A phenylalanine on a β-strand marks the binding site on the sulfur carrier protein CysO from Planctomycetota. Beside it lie aliphatic strand residues, an acidic edge, a short helix and a tail ending in two glycines. All structures and outcomes here are computed predictions, not measurements.

Target sequence: MKVIIPTALRKHTDGQNHLSVTATTVEDALNQVVTAHPELRSSLFDDANQLVSFVNVFVNDRNIRDLENEATPLNETDEILLVPAIAGG

Starting minibinder, 90 residues: STPREKLLGLFSLLVAIVQAAKQISADLRKDMKKDYGEILNRKLREFKREFPDASDEIIRDFHEIFNLAMDGKFEEVDLDKLLKKIKAVQ

The two are predicted to dock like this:
């Protein structure tokens, strides 16, 4: 599946606008992204290794808050989109 | 999925983008427009391809609201009107 990288984070992905990962859940996908690009860790995860509240995560057309959050299962053709959010939102 | 369900998903994405745009500077909104403009356009093209009889007016409204938000014209954004149109879709 594809993780789409917004411009603000591309300085941490060598300018790549997307990353391909093979993952079974959103958590697995984002962990792989951070493993490949460690500078992204503080943009995606807090000190407790939980997703930060200032980023929304969409799988295709659905916010994962409306699904199973980090445990949301992924298919090979899914796209993960990161959208800035207000803290607590 | 029905066309209404697909549009509701896209609407949720648009709302997230608009809310994020309200919290950032005009320079950062230019980055946001670049990041999300083509994605929204692609998703609306895919929607129209899947549902060719779907209203072109609703698709234009998505683009209009996105562009207004990217220009910082939030008082001109009418998300409630678009949502009413989506809910009327079969």
């Amino acid at each position: 599946m594809k993780v789409i990288i917004p411009t603000a984070l591309r300085k941490h992905t060598d300018g790549q606008n997307h990353l391909s990962v093979t993952a079974t859940t959103v958590e697995d996908a984002l962990n792989q992204v951070v493993t490949a690009h460690p500078e992204l860790r503080s943009s995606l995860f807090d000190d407790a290794n939980q997703l930060v509240s200032f980023v929304n995560v969409f799988v295709n057309d659905r916010n994962i808050r409306d699904l199973e959050n980090e445990a949301t299962p992924l298919n090979e053709t899914d796209e993960i989109l990161l959208v800035p959010a207000i803290a607590g939102g | 999925s029905t066309p209404r369900e697909k549009l509701l998903g896209l609407f949720s994405l648009l709302v997230a983008i608009v809310q994020a745009a309200k919290q950032i500077s005009a320079d950062l909104r230019k980055d946001m427009k670049k990041d999300y403009g083509e994605i929204l356009n692609r998703k609306l093209r895919e929607f129209k391809r899947e549902f060719p009889d779907a209203s072109d007016e609703i698709i234009r409204d998505f683009h209009e609201i996105f562009n207004l938000a990217m220009d910082g014209k939030f008082e001109e954004v009418d998300l409630d009107k678009l949502l009413k149109k989506i809910k009327a879709v079969q």

On binder helix 1, L13 and A16 rest against that phenylalanine, target F58. On helix 2, Y36 and I39 cover target L81 and its neighbours, D35 meets target T7 and R10, and R42 and K43 pair with target E79 and D61, respectively. Every swap is in the binder, and each mutant is built from and compared with the reference, the best design so far.

## Mutant 1: I24A and E64T

For I24A with E64T, the prediction against CysO is favorable. Neither loop position 24 nor helix 3 position 64 has a steady target contact before or after. Binder A16 gains packing against target N56, but the contacts do not show which swap is responsible. Both enter the reference.

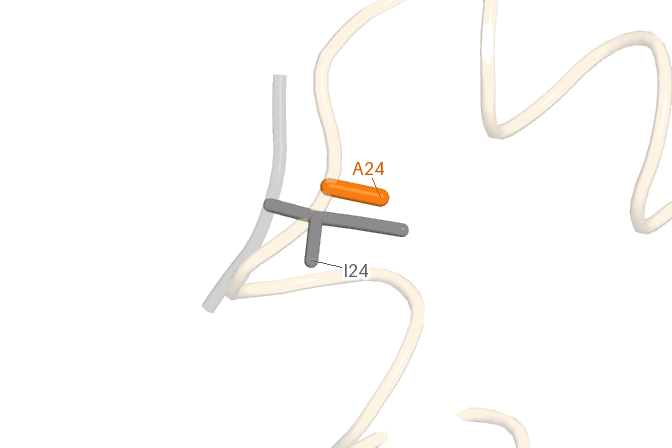
The I24A site, with the old side chain gray and the new one orange; target residues, blue in close-ups, are too distant to appear. The close-ups each come from a single predicted structure, whose polar contacts are dashed; the description keeps to bonds found in a majority of the models.

## Mutant 2: D35N

All told, the D35N variant is predicted to bind more weakly. In the reference, binder D35 hydrogen-bonds to the backbone and side chain of target T7 and forms a salt bridge with R10. Asparagine has a similar shape but no charge, which suggests that the charge matters, although the mutant cannot be placed reliably on the target. D35 stays.

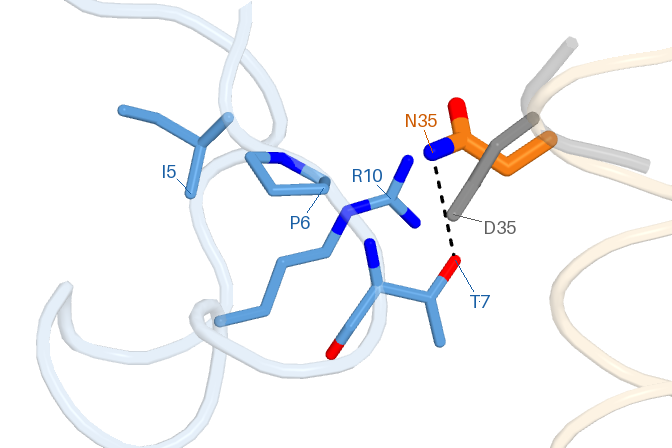
D35N beside target I5, P6, T7 and R10.

## Mutant 3: L28F and D35L

Modelled in complex with CysO, the L28F and D35L variant is seemingly a weaker binder. L35 lies against target P6 but loses the bonds to T7 and R10, while F28 gives up light contact with target A8 and I86. The missing polar bonds are the likelier cause, though the swaps are not separated. Neither is kept.

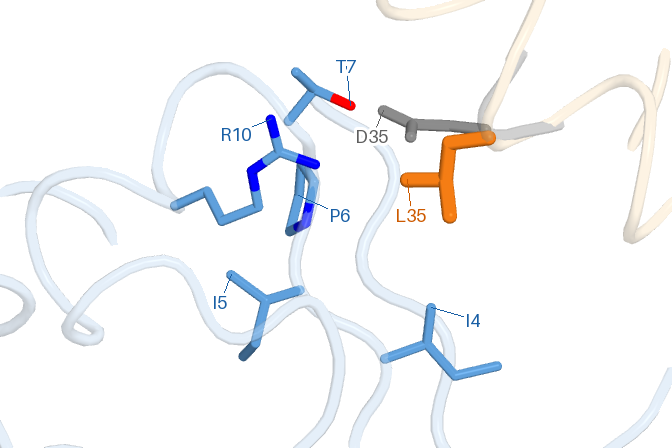
D35L with target I4, P6, T7 and R10.

## Mutant 4: Q23V

The takeaway for Q23V is that predicted binding improves. On helix 1, glutamine only grazes target I86 and A87, whereas valine packs against A85, as binder A20 now does too. A compact nonpolar side chain plausibly suits this nonpolar stretch of the tail. V23 joins the reference.

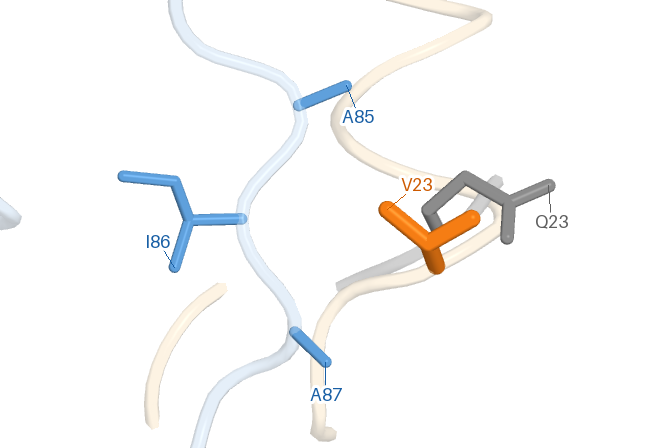
Q23V beside target A85, I86 and A87.

## Mutant 5: L10Y and A16G

For L10Y with A16G, the predicted effect on binding is negligible. Tyrosine lies against target D61 as leucine does. Glycine loses alanine's contact with target F58 and only brushes N56 and V83, while binder D35 gains contact with target P6. The changes may be minor or may offset each other. The reference stands.

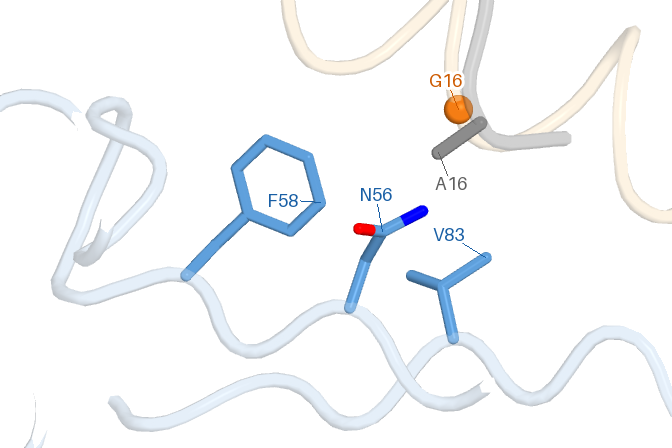
A16G with target N56, F58 and V83.

## Mutant 6: D35W

All told, the D35W variant is expected to bind far more weakly. No dependable complex emerges. Tryptophan cannot reproduce the carboxylate's bonds to target T7 and R10, and its bulk may explain why it fares worse than asparagine. The swap is dropped.

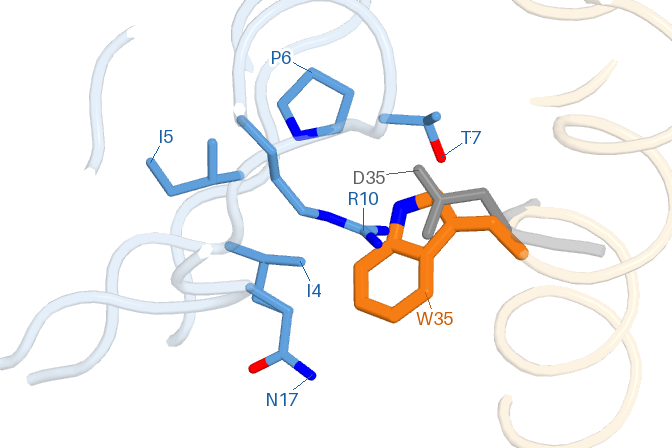
D35W among target I4, P6, T7, R10 and N17.

## Mutant 7: S12G

Modelled with the target, the S12G variant is seemingly no different as a binder. Serine on helix 1 skims target F58, N63 and D66, and glycine retains only faint contact with F58. These marginal contacts appear to contribute little. The reference keeps S12.

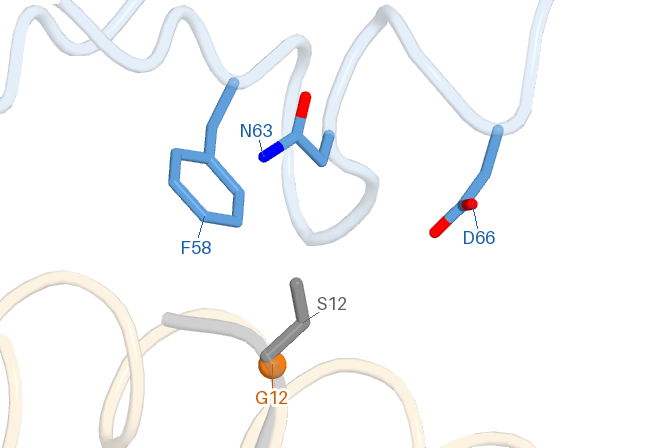
S12G near target F58, N63 and D66.

## Mutant 8: S25H

The takeaway for S25H is that predicted binding holds steady. The loop serine lightly touches target G88 and G89, and histidine packs more fully against G88. The end of the tail may be too mobile to reward this contact. The swap is not carried forward.

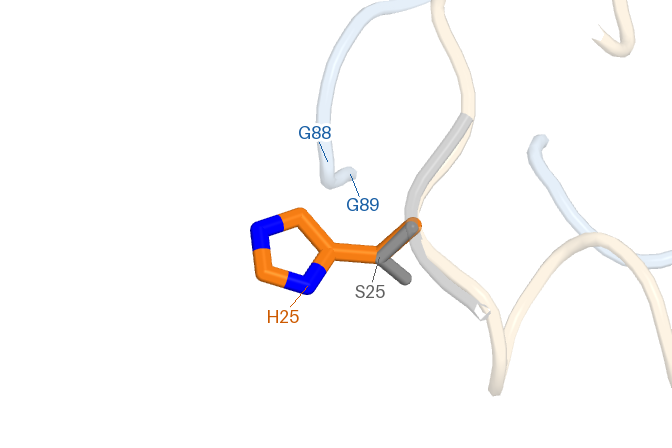
S25H beside target G88 and G89.

## Mutant 9: K6Y and V23L

For K6Y with V23L, the prediction is essentially neutral. L23 keeps the packing against target A85 and adds a backbone hydrogen bond with G88. Meanwhile, target D61 loses its salt bridges to binder K6 and K43, and Y6 scarcely reaches it. Gains and losses may cancel, or each may be small. Neither swap is retained.

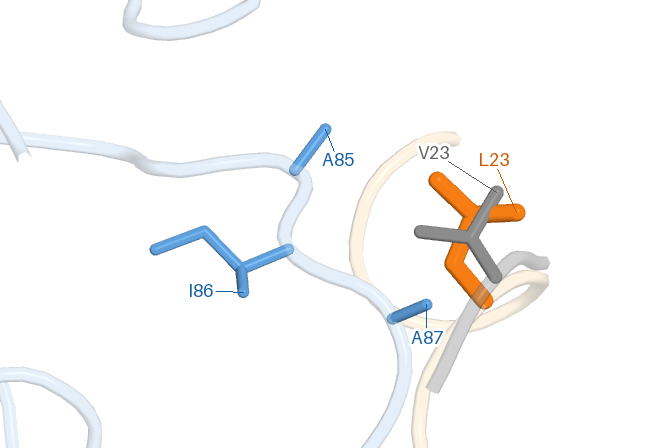
V23L with target A85, I86 and A87.

## Mutant 10: L13P and D31S

All told, the L13P and D31S variant is predicted to bind much more weakly. Position 13 keeps target F58 but exchanges L81 for D61, while S31 touches target T7 as aspartate does. Contacts shift widely: binder A16 leaves target N56, and binder A20 and V23 leave target A85. Binder I17, A20 and Y36 pick up target V83, P84 and P6, respectively. Proline, which lacks a backbone amide hydrogen, probably distorts helix 1, though D31S may contribute. Both are discarded.

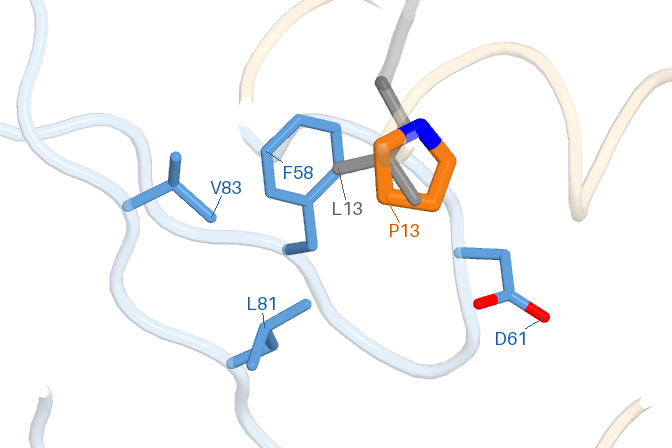
L13P with target F58, D61, L81 and V83.

## Mutant 11: L13Y and L28I

In the modelled complex, the L13Y and L28I variant appears to be a weaker binder. Y13 still meets target F58 and L81, while position 28 moves from target A8 to G88. Binder D35 gains target P6, but binder A16 loses target V83. The larger ring may lift helix 1 off the sheet, though neither swap is tested alone. The reference is unchanged.

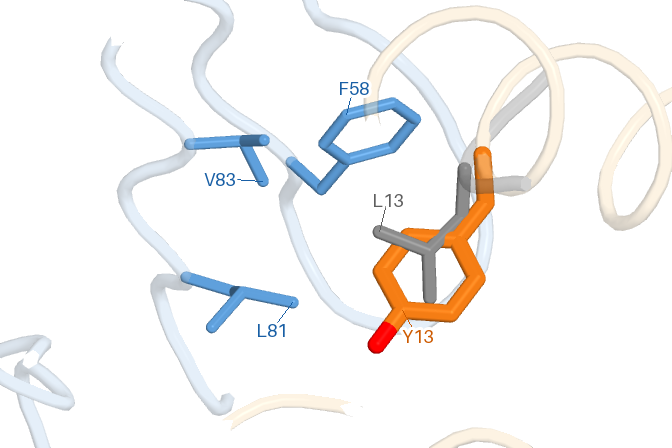
L13Y against target F58, L81 and V83.

## Mutant 12: L10K and D35L

The takeaway for L10K with D35L is that predicted binding deteriorates. K10 keeps the packing against target D61 and adds a salt bridge to it. L35 again touches target P6 in place of bonding to T7 and R10. The new charge pair apparently cannot make up for that loss, and both swaps are dropped.

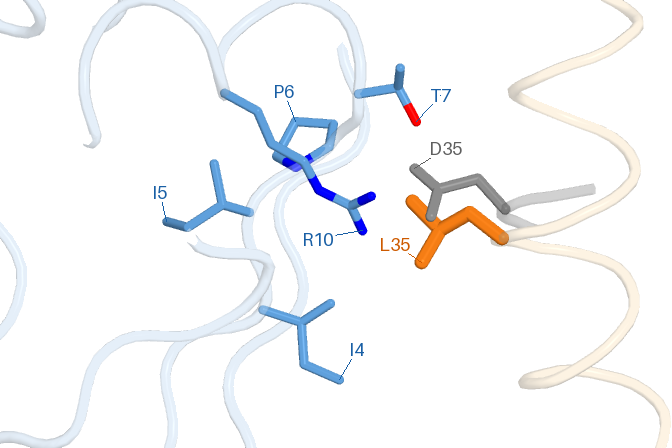
D35L near target I4, P6, T7 and R10.

## Mutant 13: K43R

For K43R, the computed effect on binding is favorable. Lysine hydrogen-bonds to the backbone of target N60 and forms salt bridges with D61 and E79. Arginine rests against N60 and keeps only the E79 bridge, while binder D35 gains packing with target P6. With polar bonds lost, the benefit may come from how helix 2 settles. R43 enters the reference.

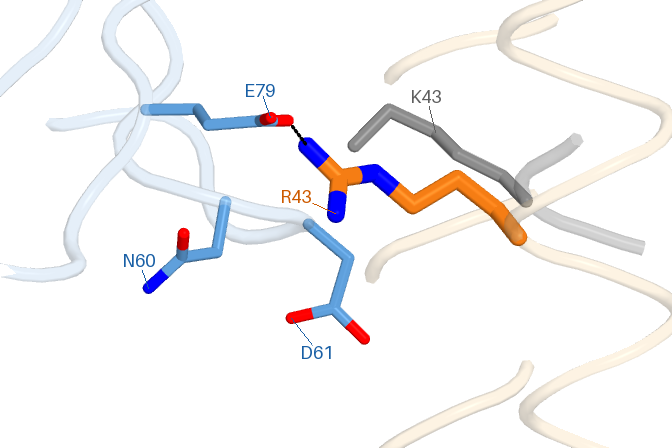
K43R beside target N60, D61 and E79.

## Mutant 14: D35A and R43Q

All told, the D35A and R43Q variant is predicted to bind far more weakly. Its placement on the target is uncertain. The swaps remove the charges that pair with target R10 and E79, and alanine's side chain cannot hydrogen-bond to target T7. Earlier results at position 35 implicate D35A, but the share due to R43Q is unknown. Neither is kept.

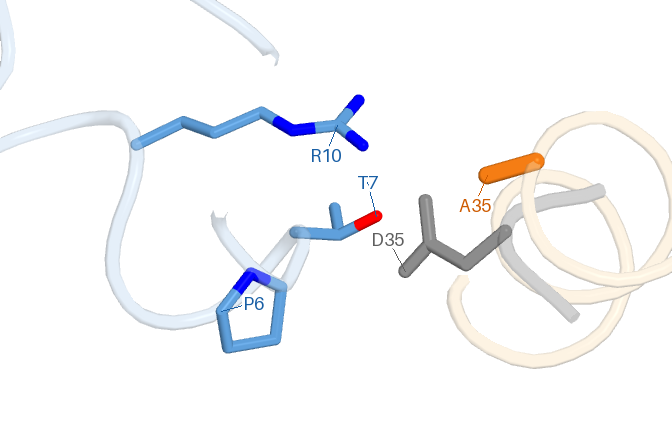
D35A with target P6, T7 and R10.

## Mutant 15: R43A

Modelled in complex with CysO, the R43A variant is seemingly a stronger binder. Alanine gives up the contact with target N60 and the bridge to E79, and only grazes D61. Binder L28 gains contact with target G88. From lysine to arginine to alanine, the prediction improves as polar bonds disappear, so those bonds seem dispensable, perhaps because exposed charges are already well satisfied by water. A43 is carried forward.

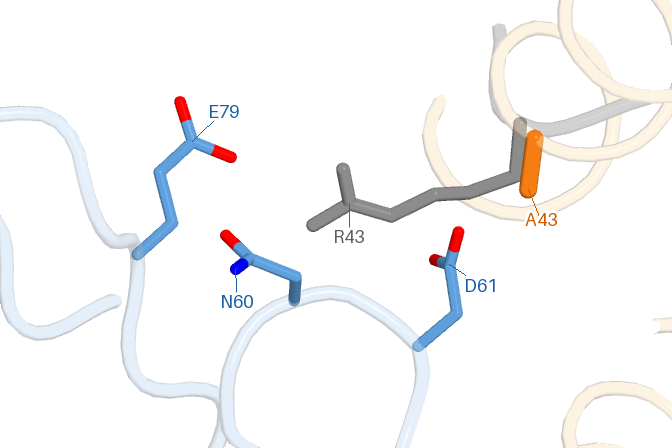
R43A near target N60, D61 and E79.

## Mutant 16: R60N

The takeaway for R60N is that computed binding stays about level. This position on binder helix 3 has no lasting target contact with either side chain. Binder L28 loses its contact with target G88 at no evident cost. The reference keeps R60.

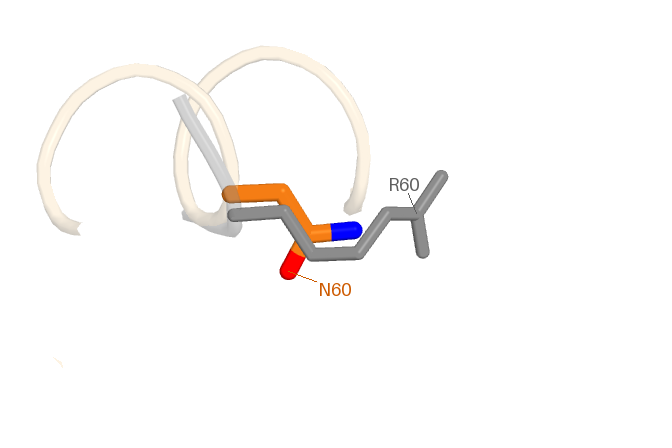
The R60N site, with no target residue close enough to draw.

## Mutant 17: A20F and S25Q

For A20F with S25Q, the prediction is strongly unfavorable. In the reference, A20 sits against target A85 and S25 brushes target G88 and G89; the mutant has no reliable bound arrangement. Since position 25 tolerates histidine, crowding by the ring at position 20 is the likelier cause, though it is not isolated. Both swaps are discarded.

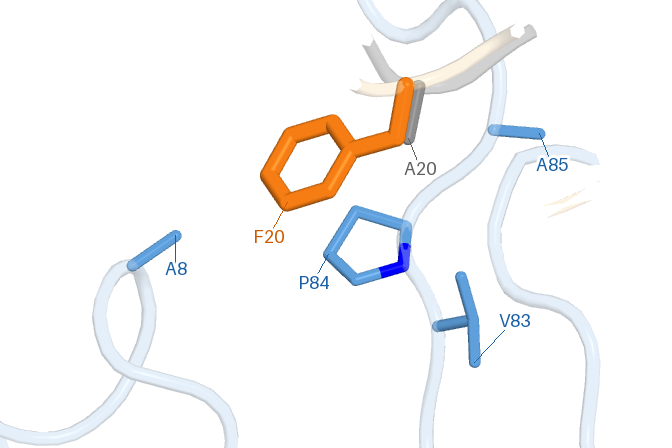
A20F among target A8, V83, P84 and A85.

## Mutant 18: L28Q and N41A

All told, the L28Q and N41A variant is predicted to bind more strongly. L28 packs against target A8 and G88, whereas Q28 lightly follows the tail from I86 to G89. Binder V23 loses contact with target I86 but gains a backbone hydrogen bond with G88. Position 41 has no steady target contact in either form. Glutamine may let the tail resettle, but credit cannot be divided between the swaps. Both are kept.

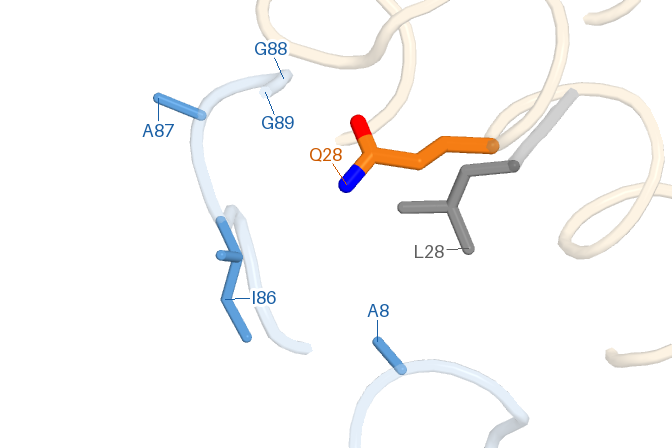
L28Q with target A8 and I86 through G89.

## The resulting interface

Mutant 18 is the best design overall. It carries I24A, E64T, Q23V, K43A (by way of arginine), L28Q and N41A. Its interface is confidently modelled, and its predicted binding is far better than that of the starting design.

Final sequence: STPREKLLGLFSLLVAIVQAAKVASADQRKDMKKDYGEILARALREFKREFPDASDEIIRDFHTIFNLAMDGKFEEVDLDKLLKKIKAVQ

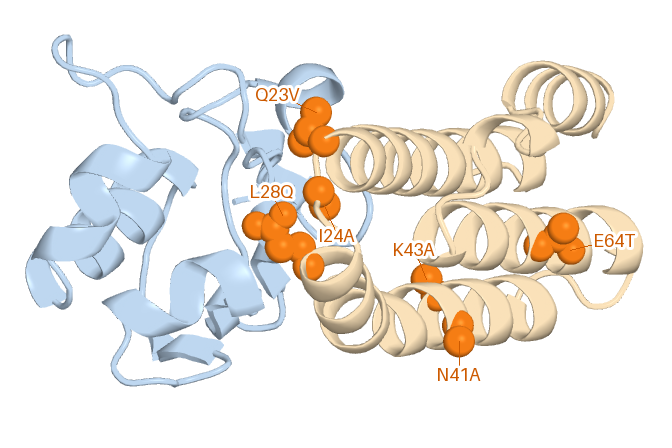
The whole final complex, with the target pale blue, the binder pale orange and the side chains that differ from the start as orange spheres.

The predictions most clearly favor aspartate at binder position 35, where it bonds to target T7 and R10. Every mutant that replaces it fares worse, even with the similarly shaped asparagine. Over the target's sheet, the favored design is largely nonpolar: binder L13 and A16 cover target F58, and binder Y36 and I39 cover target L81. Y36 also hydrogen-bonds to the backbone of target L82, and binder R42 pairs with target E79, although positions 36, 39 and 42 are never varied.

Along the target's tail, the predictions favor compact nonpolar side chains near A85, with alanine at binder position 20 and valine at 23. At position 43 they prefer alanine to lysine or arginine, so an extra salt bridge is not necessarily a gain. They argue against removing the charge at 35 and, on the less certain evidence of paired swaps, against proline or tyrosine at 13 and a bulky ring at 20.